# Side-chain replacements in a minibinder against an HK97 gp10 family phage protein

The target is an HK97 gp10 family phage protein from Streptosporangiaceae.

Target sequence: MADVQVGALVVALEGYGRRASDGARAAADVMALASEREIKTTLRTYTHSKGTLTPSPPGSPPALVSGGLRRSVKARRPRQTGAARWEAHTAPSIEYSRIQELGGWTGRGHLSYLPPRPYVGPSHIRLMASGELERQARAAFAAKVGLT

Starting binder sequence: QSSSWDEYIAALQKNADRLKARDDPESQTAAAKIDQFMEEARELAENPDRPTRIAANLFLSGLPEIVEKFEQ

This is the structural model for those sequences.
């Protein structure tokens, strides 16, 4: 390479590093937002009247009654975990949300069994299988780094 | 998809090696930047989390175009 061309390459690589970090942040953000939307859609699978005592079938998502679990699902702001690495999380914030996903023993002395009613895991599986998560992440990244 | 990844890495390694063979400081700096980006992408790709592996592929996908603008 000519010396002038190499100097321009160094500048371009430095610029790419800055834009790539911004792009990774944007990609993490849209992936978290896409996850929030998909999880909220999954939580509409079963809708029960207020006061209904019958839960959704085991293995199916929790029934939508008051909407508290669904409204608690939030995409969190991306956090930087490396020079060009950003991570974001989407999760419900209600205390009982984890036992709905995983199941487990509950009640006094942990004597009652609650079967799993997953909603986060299946939502991510559908997003990955559809390619929608990758498509949105790629578009957000490309916009920041100037790729077409 | 390992073939696209392998192609990106091979092209970038070839370019970094050509730059390292030069004596000038700017070529050494450019090679070091390419090496750094490859290492960062490798660290991301070793993560079992699939969104992190998607990010690694996206990060690498932009580098060959930048380097190709300056190849002779």
């Amino acid at each position: 390479m000519a010396d002038v061309q190499v100097g321009a390459l160094v500048v371009a690589l430095e610029g790419y590093g800055r834009r790539a970090s911004d792009g990774a942040r944007a990609a993490a953000d849209v992936m978290a937002l896409a996850s929030e939307r998909e999880i909220k859609t999954t939580l509409r699978t079963y809708t029960h009247s207020k006061g209904t005592l019958t839960p959704s079938p085991p293995g199916s998502p929790p029934a939508l009654v008051s909407g508290g679990l669904r409204r608690s699902v939030k995409a969190r702001r991306p956090r930087q975990t490396g020079a060009a690495r950003w991570e974001a999380h989407t999760a419900p914030s209600i205390e009982y949300s984890r036992i709905q996903e995983l199941g487990g023993w509950t009640g006094r002395g942990h004597l009652s069994y609650l079967p799993p009613r997953p909603y986060v895991g299946p939502s991510h599986i559908r997003l990955m299988a559809s390619g929608e998560l990758e498509r949105q992440a790629r578009a957000a990244f490309a916009a920041k780094v100037g790729l077409t | 998809q390992s073939s696209s990844w392998d192609e990106y890495i091979a092209a970038l390694q070839k370019n970094a090696d050509r730059l390292k063979a030069r004596d000038d400081p700017e070529s050494q700096t450019a090679a070091a930047k390419i090496d750094q980006f490859m290492e960062e992408a490798r660290e991301l790709a070793e993560n079992p989390d699939r969104p992190t592996r998607i990010a690694a592929n996206l990060f690498l996908s932009g580098l060959p175009e930048i380097v190709e603008k300056f190849e002779q």

All structures and outcomes described here are computational predictions, not measurements.

## 1. p.Glu40Lys

The first mutant reverses a charge in binder helix 2. The template, meaning the best design so far, is the starting binder, which cannot be placed reliably on the target, so Glu40 has no assignable partners. Predicted binding is unchanged. The placement remains uncertain, and the replacement is not kept.

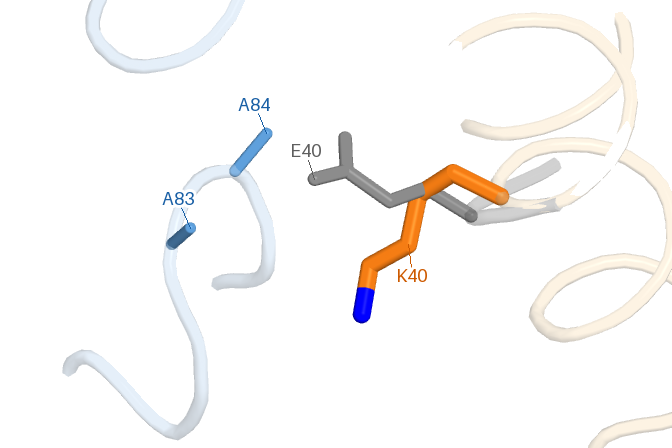
Close-up of p.Glu40Lys with target Ala83 and Ala84, showing the old side chain in gray, the new one in orange and target residues in blue. The close-ups each come from a single predicted structure, whose polar contacts are dashed; the discussion ignores those that don't recur across predictions.

## 2. p.Ser27Glu and p.Glu65Arg

Binder Ser27 in helix 2 and Glu65 in helix 3 likewise have no known partners. The double mutant is predicted to bind worse and is discarded. With its placement still unresolved, neither new charge can be blamed.

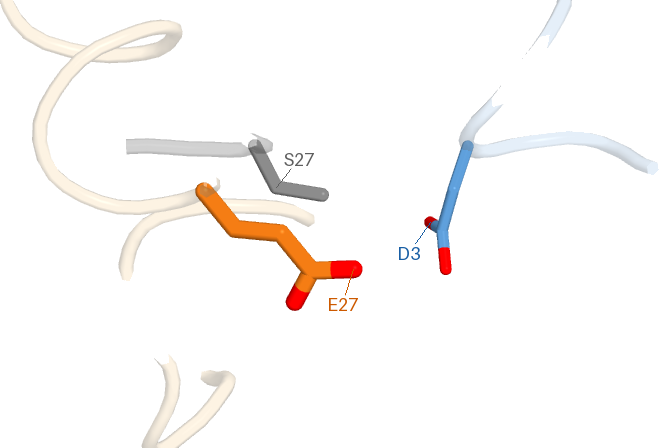
p.Ser27Glu with target Asp3, the old binder superimposed on the new pose.

## 3. p.Gln72Arg

This replacement adds positive charge at the binder's C-terminus, where the contacts of Gln72 are undetermined. It is predicted to be tolerated, but no dependable binding mode emerges and the template stands.

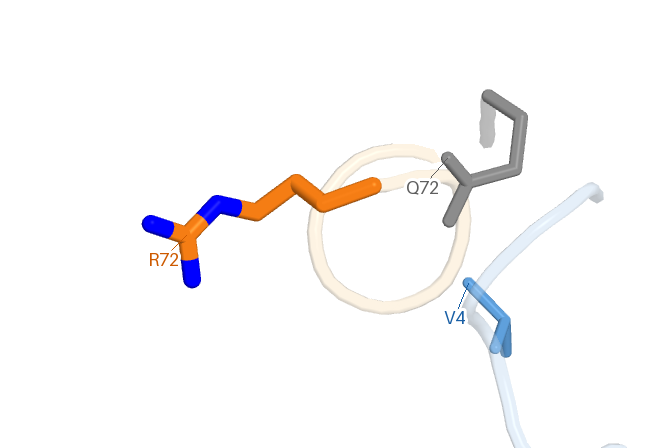
p.Gln72Arg with target Val4, the old binder superimposed on the new pose.

## 4. p.Leu19Phe

Binder Leu19 in helix 1, also without assignable contacts, becomes aromatic. No change in affinity is expected. The larger side chain does not settle the binder's position, and leucine stays.

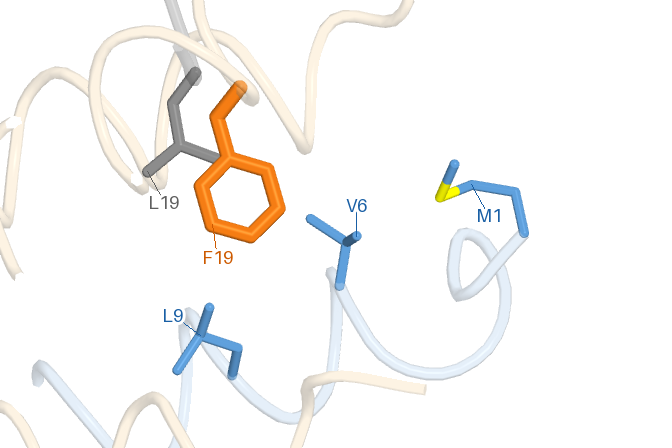
p.Leu19Phe with target Met1, Val6 and Leu9.

## 5. p.Ser4Glu and p.Glu71Met

Binder Ser4 in helix 1 and Glu71 in helix 3 lie at opposite ends of the still unplaced chain. Replacing both is predicted to be advantageous, and this mutant becomes the template.

Contacts can now be assigned: Met71 grazes target Leu9, while Glu4 has no consistent partner. Methionine may suit that nonpolar spot better than a carboxylate, and glutamate may stabilize the start of helix 1, but their contributions cannot be separated.

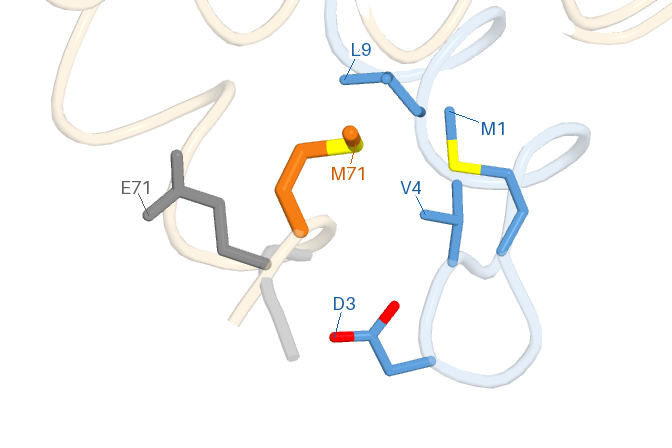
p.Glu71Met with target Met1, Asp3, Val4 and Leu9.

## 6. p.Thr52Tyr and p.Met71His

Both sites are in binder helix 3, where Thr52 makes no lasting target contact and Met71 brushes target Leu9. The pair is expected to reduce affinity and is dropped.

The binder adopts a different pose, in which neither new residue engages the target consistently. Added bulk at 52 or added polarity at 71 could be responsible.

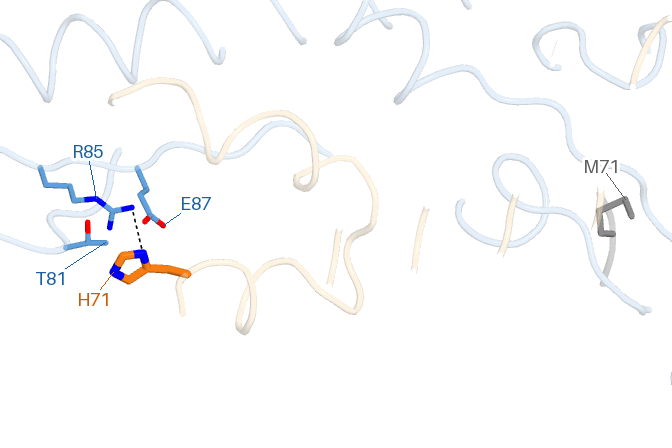
p.Met71His with target Thr81, Arg85 and Glu87, the old binder superimposed on the new pose.

## 7. p.Pro51Glu

Binder Pro51, early in helix 3, rests against target Met31. Its replacement is computed to be favorable and is carried forward.

Glu51 keeps that contact, reaches target Leu133 and hydrogen-bonds to target His124. Elsewhere, binder Glu4 forms a salt bridge with target Arg138. Glutamate probably fits because its methylene groups can lie along nonpolar residues while its carboxylate accepts a hydrogen bond, which proline's side chain cannot do.

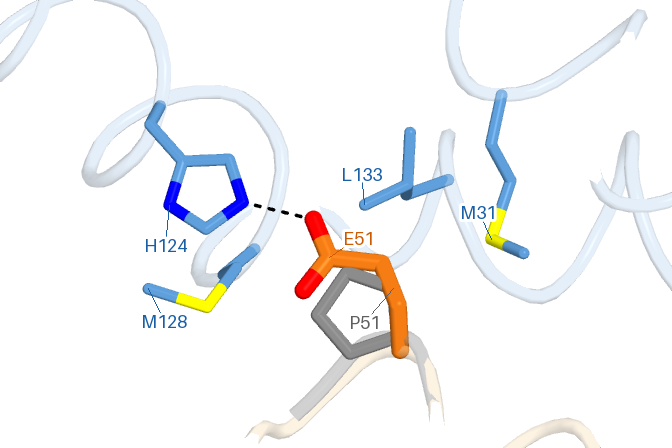
p.Pro51Glu with target Met31, His124, Met128 and Leu133.

## 8. p.Ala55Ile

One turn further along binder helix 3, Ala55 has no persistent contact with the target. With isoleucine here, predicted binding is improved, and the mutant becomes the template.

Ile55 nestles against target Ala24, Ala28 and Met31, apparently filling a hydrophobic space that a methyl group leaves empty. Binder Phe70 also gains contact with target Gln5. These gains seem to outweigh the loss of the Glu4 salt bridge, the packing of binder Glu26 against target Val6, and a hydrogen bond from the backbone of binder Gly62 to target Tyr16.

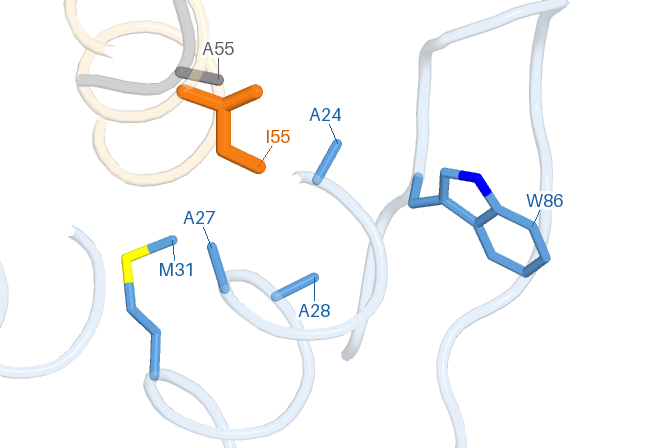
p.Ala55Ile with target Ala24, Ala27, Ala28, Met31 and Trp86.

## 9. p.Glu26Asn

Binder Glu26 in helix 2 skims target Asp3, Val6, Gly7 and Val10. Asparagine is predicted to be tolerated, without gain, and is not adopted.

Asn26 hydrogen-bonds to target Asp3 and sits against Val6 and Gly7. Binder Arg22 hydrogen-bonds to the backbone of target Met1, which binder Met71 also meets. The target's N-terminus may be too mobile for these contacts to add much.

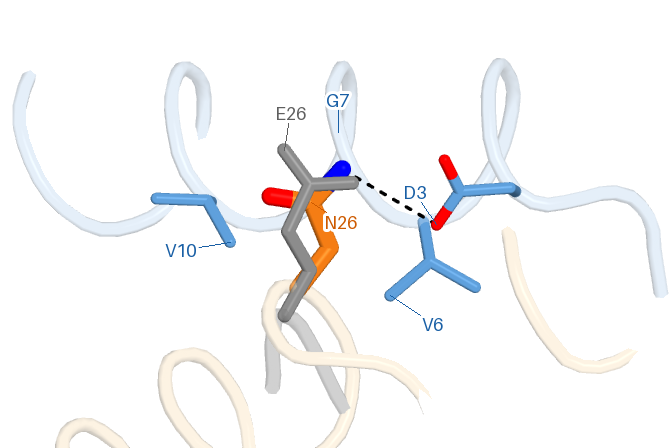
p.Glu26Asn with target Asp3, Val6, Gly7 and Val10.

## 10. p.Glu26Ile and p.Thr29Ile

The loosely engaged binder Glu26 is replaced together with Thr29, which lies against target Val10 one turn along helix 2. The effect is computed to be neutral, so the template stands.

Ile26 and binder Leu19 now meet target Val6, and Ile29 retains target Val10. This edge of the interface appears to accept polar and nonpolar side chains alike.

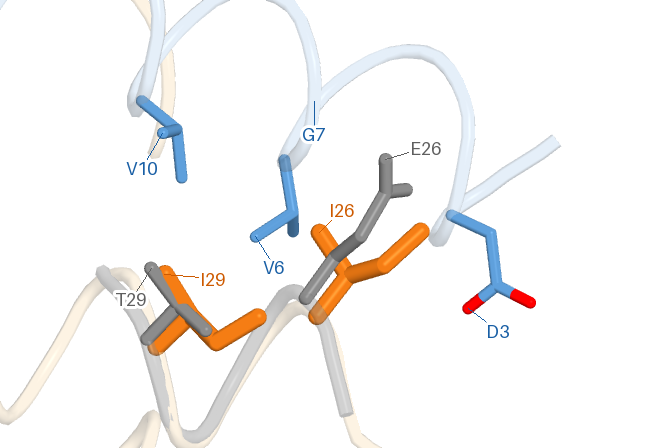
p.Glu26Ile and p.Thr29Ile with target Asp3, Val6, Gly7 and Val10.

## 11. p.Glu43Ile and p.Glu65Lys

Binder Glu43 in helix 2 has no regular target partner, and Glu65 in helix 3 only just reaches target Leu147. Predicted binding is unchanged, and neither replacement is retained. Both new side chains stay clear of the target, suggesting that these positions are peripheral.

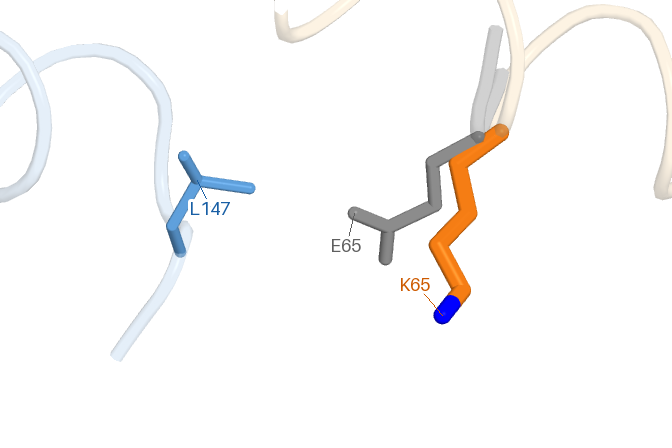
p.Glu65Lys with target Leu147.

## 12. p.Arg50Pro

Binder Arg50 leans on target Met128 from the start of helix 3. The mutant is predicted to bind about as well as the template, which stays.

Pro50 preserves the contact, so arginine's charge is probably dispensable. Proline is often accommodated in a helix's first turn, where its missing amide hydrogen costs little.

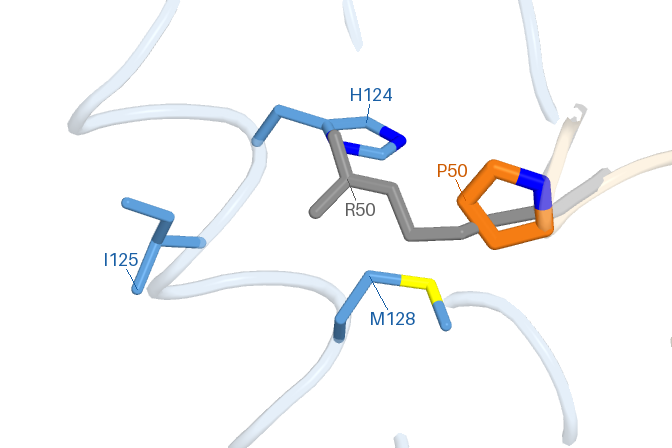
p.Arg50Pro with target His124, Ile125 and Met128.

## 13. p.Arg50Pro and p.Ile66Leu

The replacement of binder Arg50, beside target Met128, is now paired with one at Ile66, which contacts target Tyr16 from helix 3. Affinity is expected to stay level, and the pair is set aside.

Pro50 meets target His124 and Met128, and Leu66 spreads over target Ala12, Leu13 and Tyr16. Binder Phe70 loses its packing against target Gln5, so the changes may offset one another.

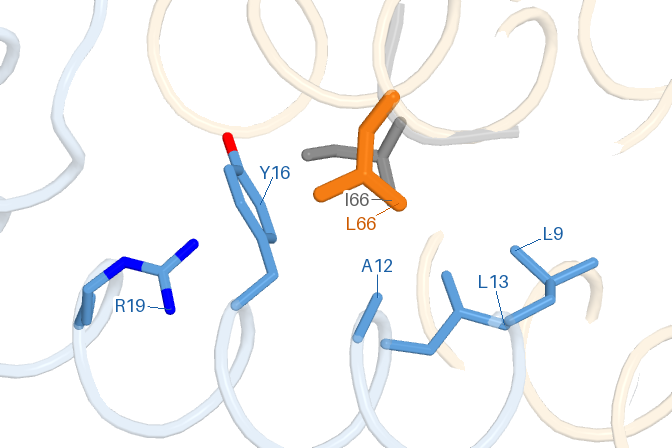
p.Ile66Leu with target Leu9, Ala12, Leu13, Tyr16 and Arg19.

## 14. p.Phe70Met

Binder Phe70, late in helix 3, covers target Gln5, Ala8, Leu9 and Ala12 and makes a backbone hydrogen bond to Gln5. Methionine is predicted to be tolerated, leaving the template as it is.

Met70 keeps only target Ala8 and Leu9, which suggests that the ring's wider reach is not essential.

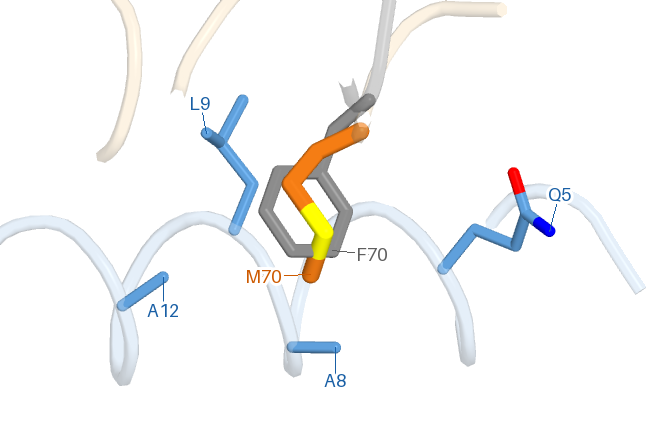
p.Phe70Met with target Gln5, Ala8, Leu9 and Ala12.

## 15. p.Leu63Phe and p.Phe70Gln

In binder helix 3, Leu63 adjoins target Tyr16, while Phe70 spans target Gln5, Ala8, Leu9 and Ala12. The double replacement is computed to be neutral and is not kept.

Phe63 meets target Leu13 as well as Tyr16, and the polar Gln70 holds target Ala8 and Leu9. Binder Lys33 trades target Leu13 for packing and a salt bridge with target Glu14. Binder Glu26 regains target Val6, but binder Phe59 loses its packing against target Tyr16. Contacts seem to be redistributed with no net benefit.

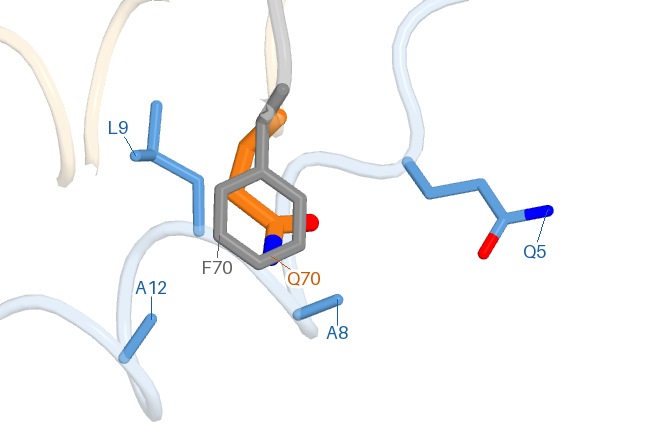
p.Phe70Gln with target Gln5, Ala8, Leu9 and Ala12.

## 16. p.Leu44Met and p.Phe70Met

Binder Leu44 in helix 2 abuts target Arg85, and Phe70 covers the patch from target Gln5 to Ala12. Together, the replacements are expected to enhance affinity, and both enter the template.

Met44 stays against target Arg85 and Met70 against target Ala8 and Leu9. Binder Leu19, Glu26 and Lys33 gain packing with target Leu9, Val6 and Glu14, respectively, so the flexible methionines may let the helices seat more closely. Since p.Phe70Met alone is neutral, the benefit likely requires p.Leu44Met, by itself or in combination.

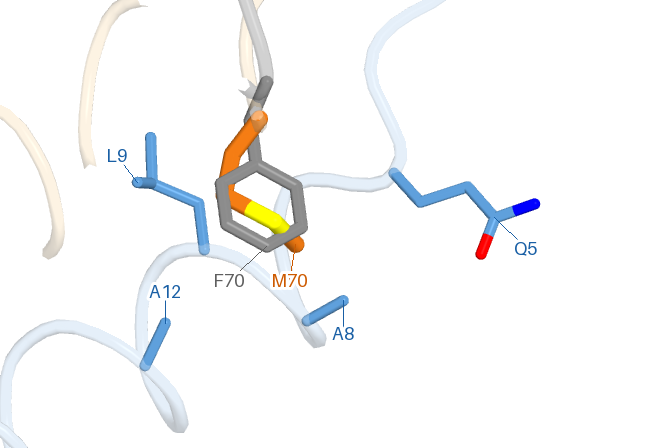
p.Phe70Met with target Gln5, Ala8, Leu9 and Ala12.

## 17. p.Lys33Ile

Binder Lys33 in helix 2 runs along target Val10, Leu13 and Glu14, forming a salt bridge with the last. With isoleucine, predicted binding is unchanged, and lysine remains.

Ile33 touches only target Leu13, while binder Arg50 picks up target His124. The salt bridge appears dispensable, perhaps because water competes for both charges.

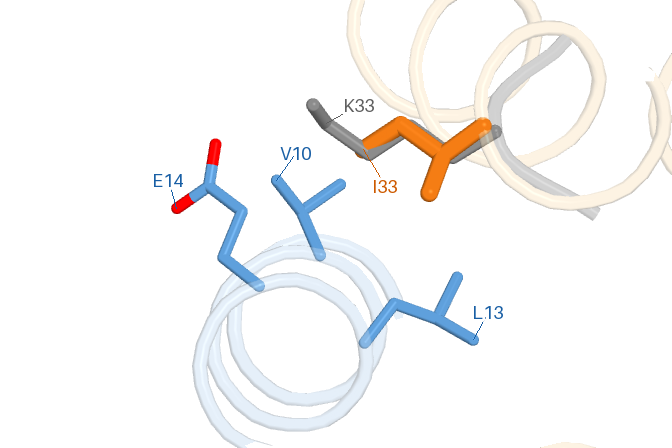
p.Lys33Ile with target Val10, Leu13 and Glu14.

## 18. p.Ile34Met and p.Thr52Arg

Binder Ile34 in helix 2 sits against target Leu13, and Thr52 in helix 3 lightly contacts target Arg85 and Glu87. This combination is predicted to be damaging and is rejected.

Met34 retains target Leu13, and salt bridges form from Arg52 to target Glu87 and from binder Glu43 to target Arg85. Binder Leu19, however, leaves target Leu9. Disturbed hydrophobic packing may cost more than the ion pairs return, but the contacts do not single out either replacement.

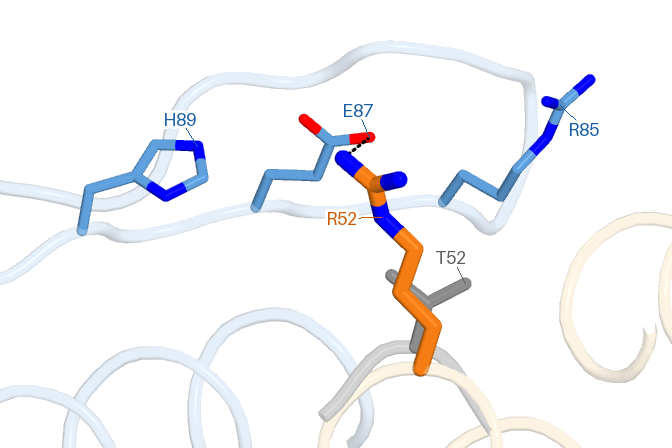
p.Thr52Arg with target Arg85, Glu87 and His89.

## Final design

Mutant 16 is the best overall, combining p.Ser4Glu, p.Leu44Met, p.Pro51Glu, p.Ala55Ile, p.Phe70Met and p.Glu71Met. It is predicted to bind far better than the starting binder, with a confidently modelled interface.

Final binder sequence: QSSEWDEYIAALQKNADRLKARDDPESQTAAAKIDQFMEEAREMAENPDRETRIIANLFLSGLPEIVEKMMQ

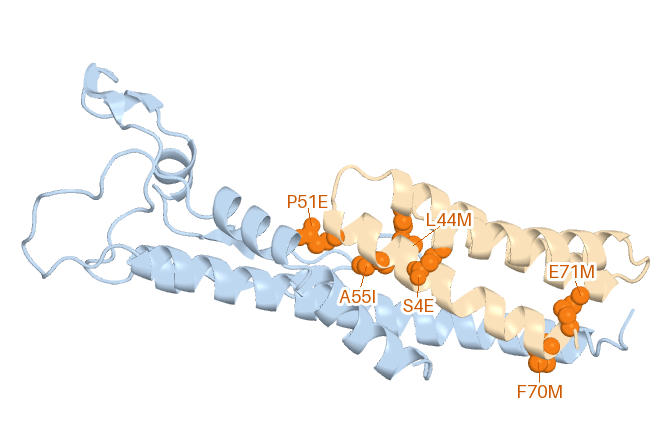
The final complex, with the target in pale blue, the binder in pale orange and side chains that differ from the start as orange spheres.

## What the target wants from a binder

The predictions favor a largely hydrophobic face on binder helices 2 and 3. The clearest preferences are for isoleucine over alanine at 55, against target Ala24, Ala28 and Met31, and for glutamate at 51, able to hydrogen-bond to target His124. Nearby, binder Ile54 meets target Met31 and Leu133, and binder Leu58 meets target Ala137, Arg138 and Phe141. Binder Phe59, Leu63 and Ile66 surround target Tyr16, while binder Ile34 and Phe37 cover target Leu13. Nonpolar side chains appear suited to all these sites, although 37, 54, 58 and 59 are untested.

Methionines at binder positions 44, 70 and 71 are favored as parts of paired replacements. Positions 26, 29, 33, 43, 50 and 65 accept changes with little predicted effect. The predictions argue for caution with long or bulky residues at 52, though both unfavorable examples carry a second replacement. They also discourage giving up hydrophobic packing for extra salt bridges.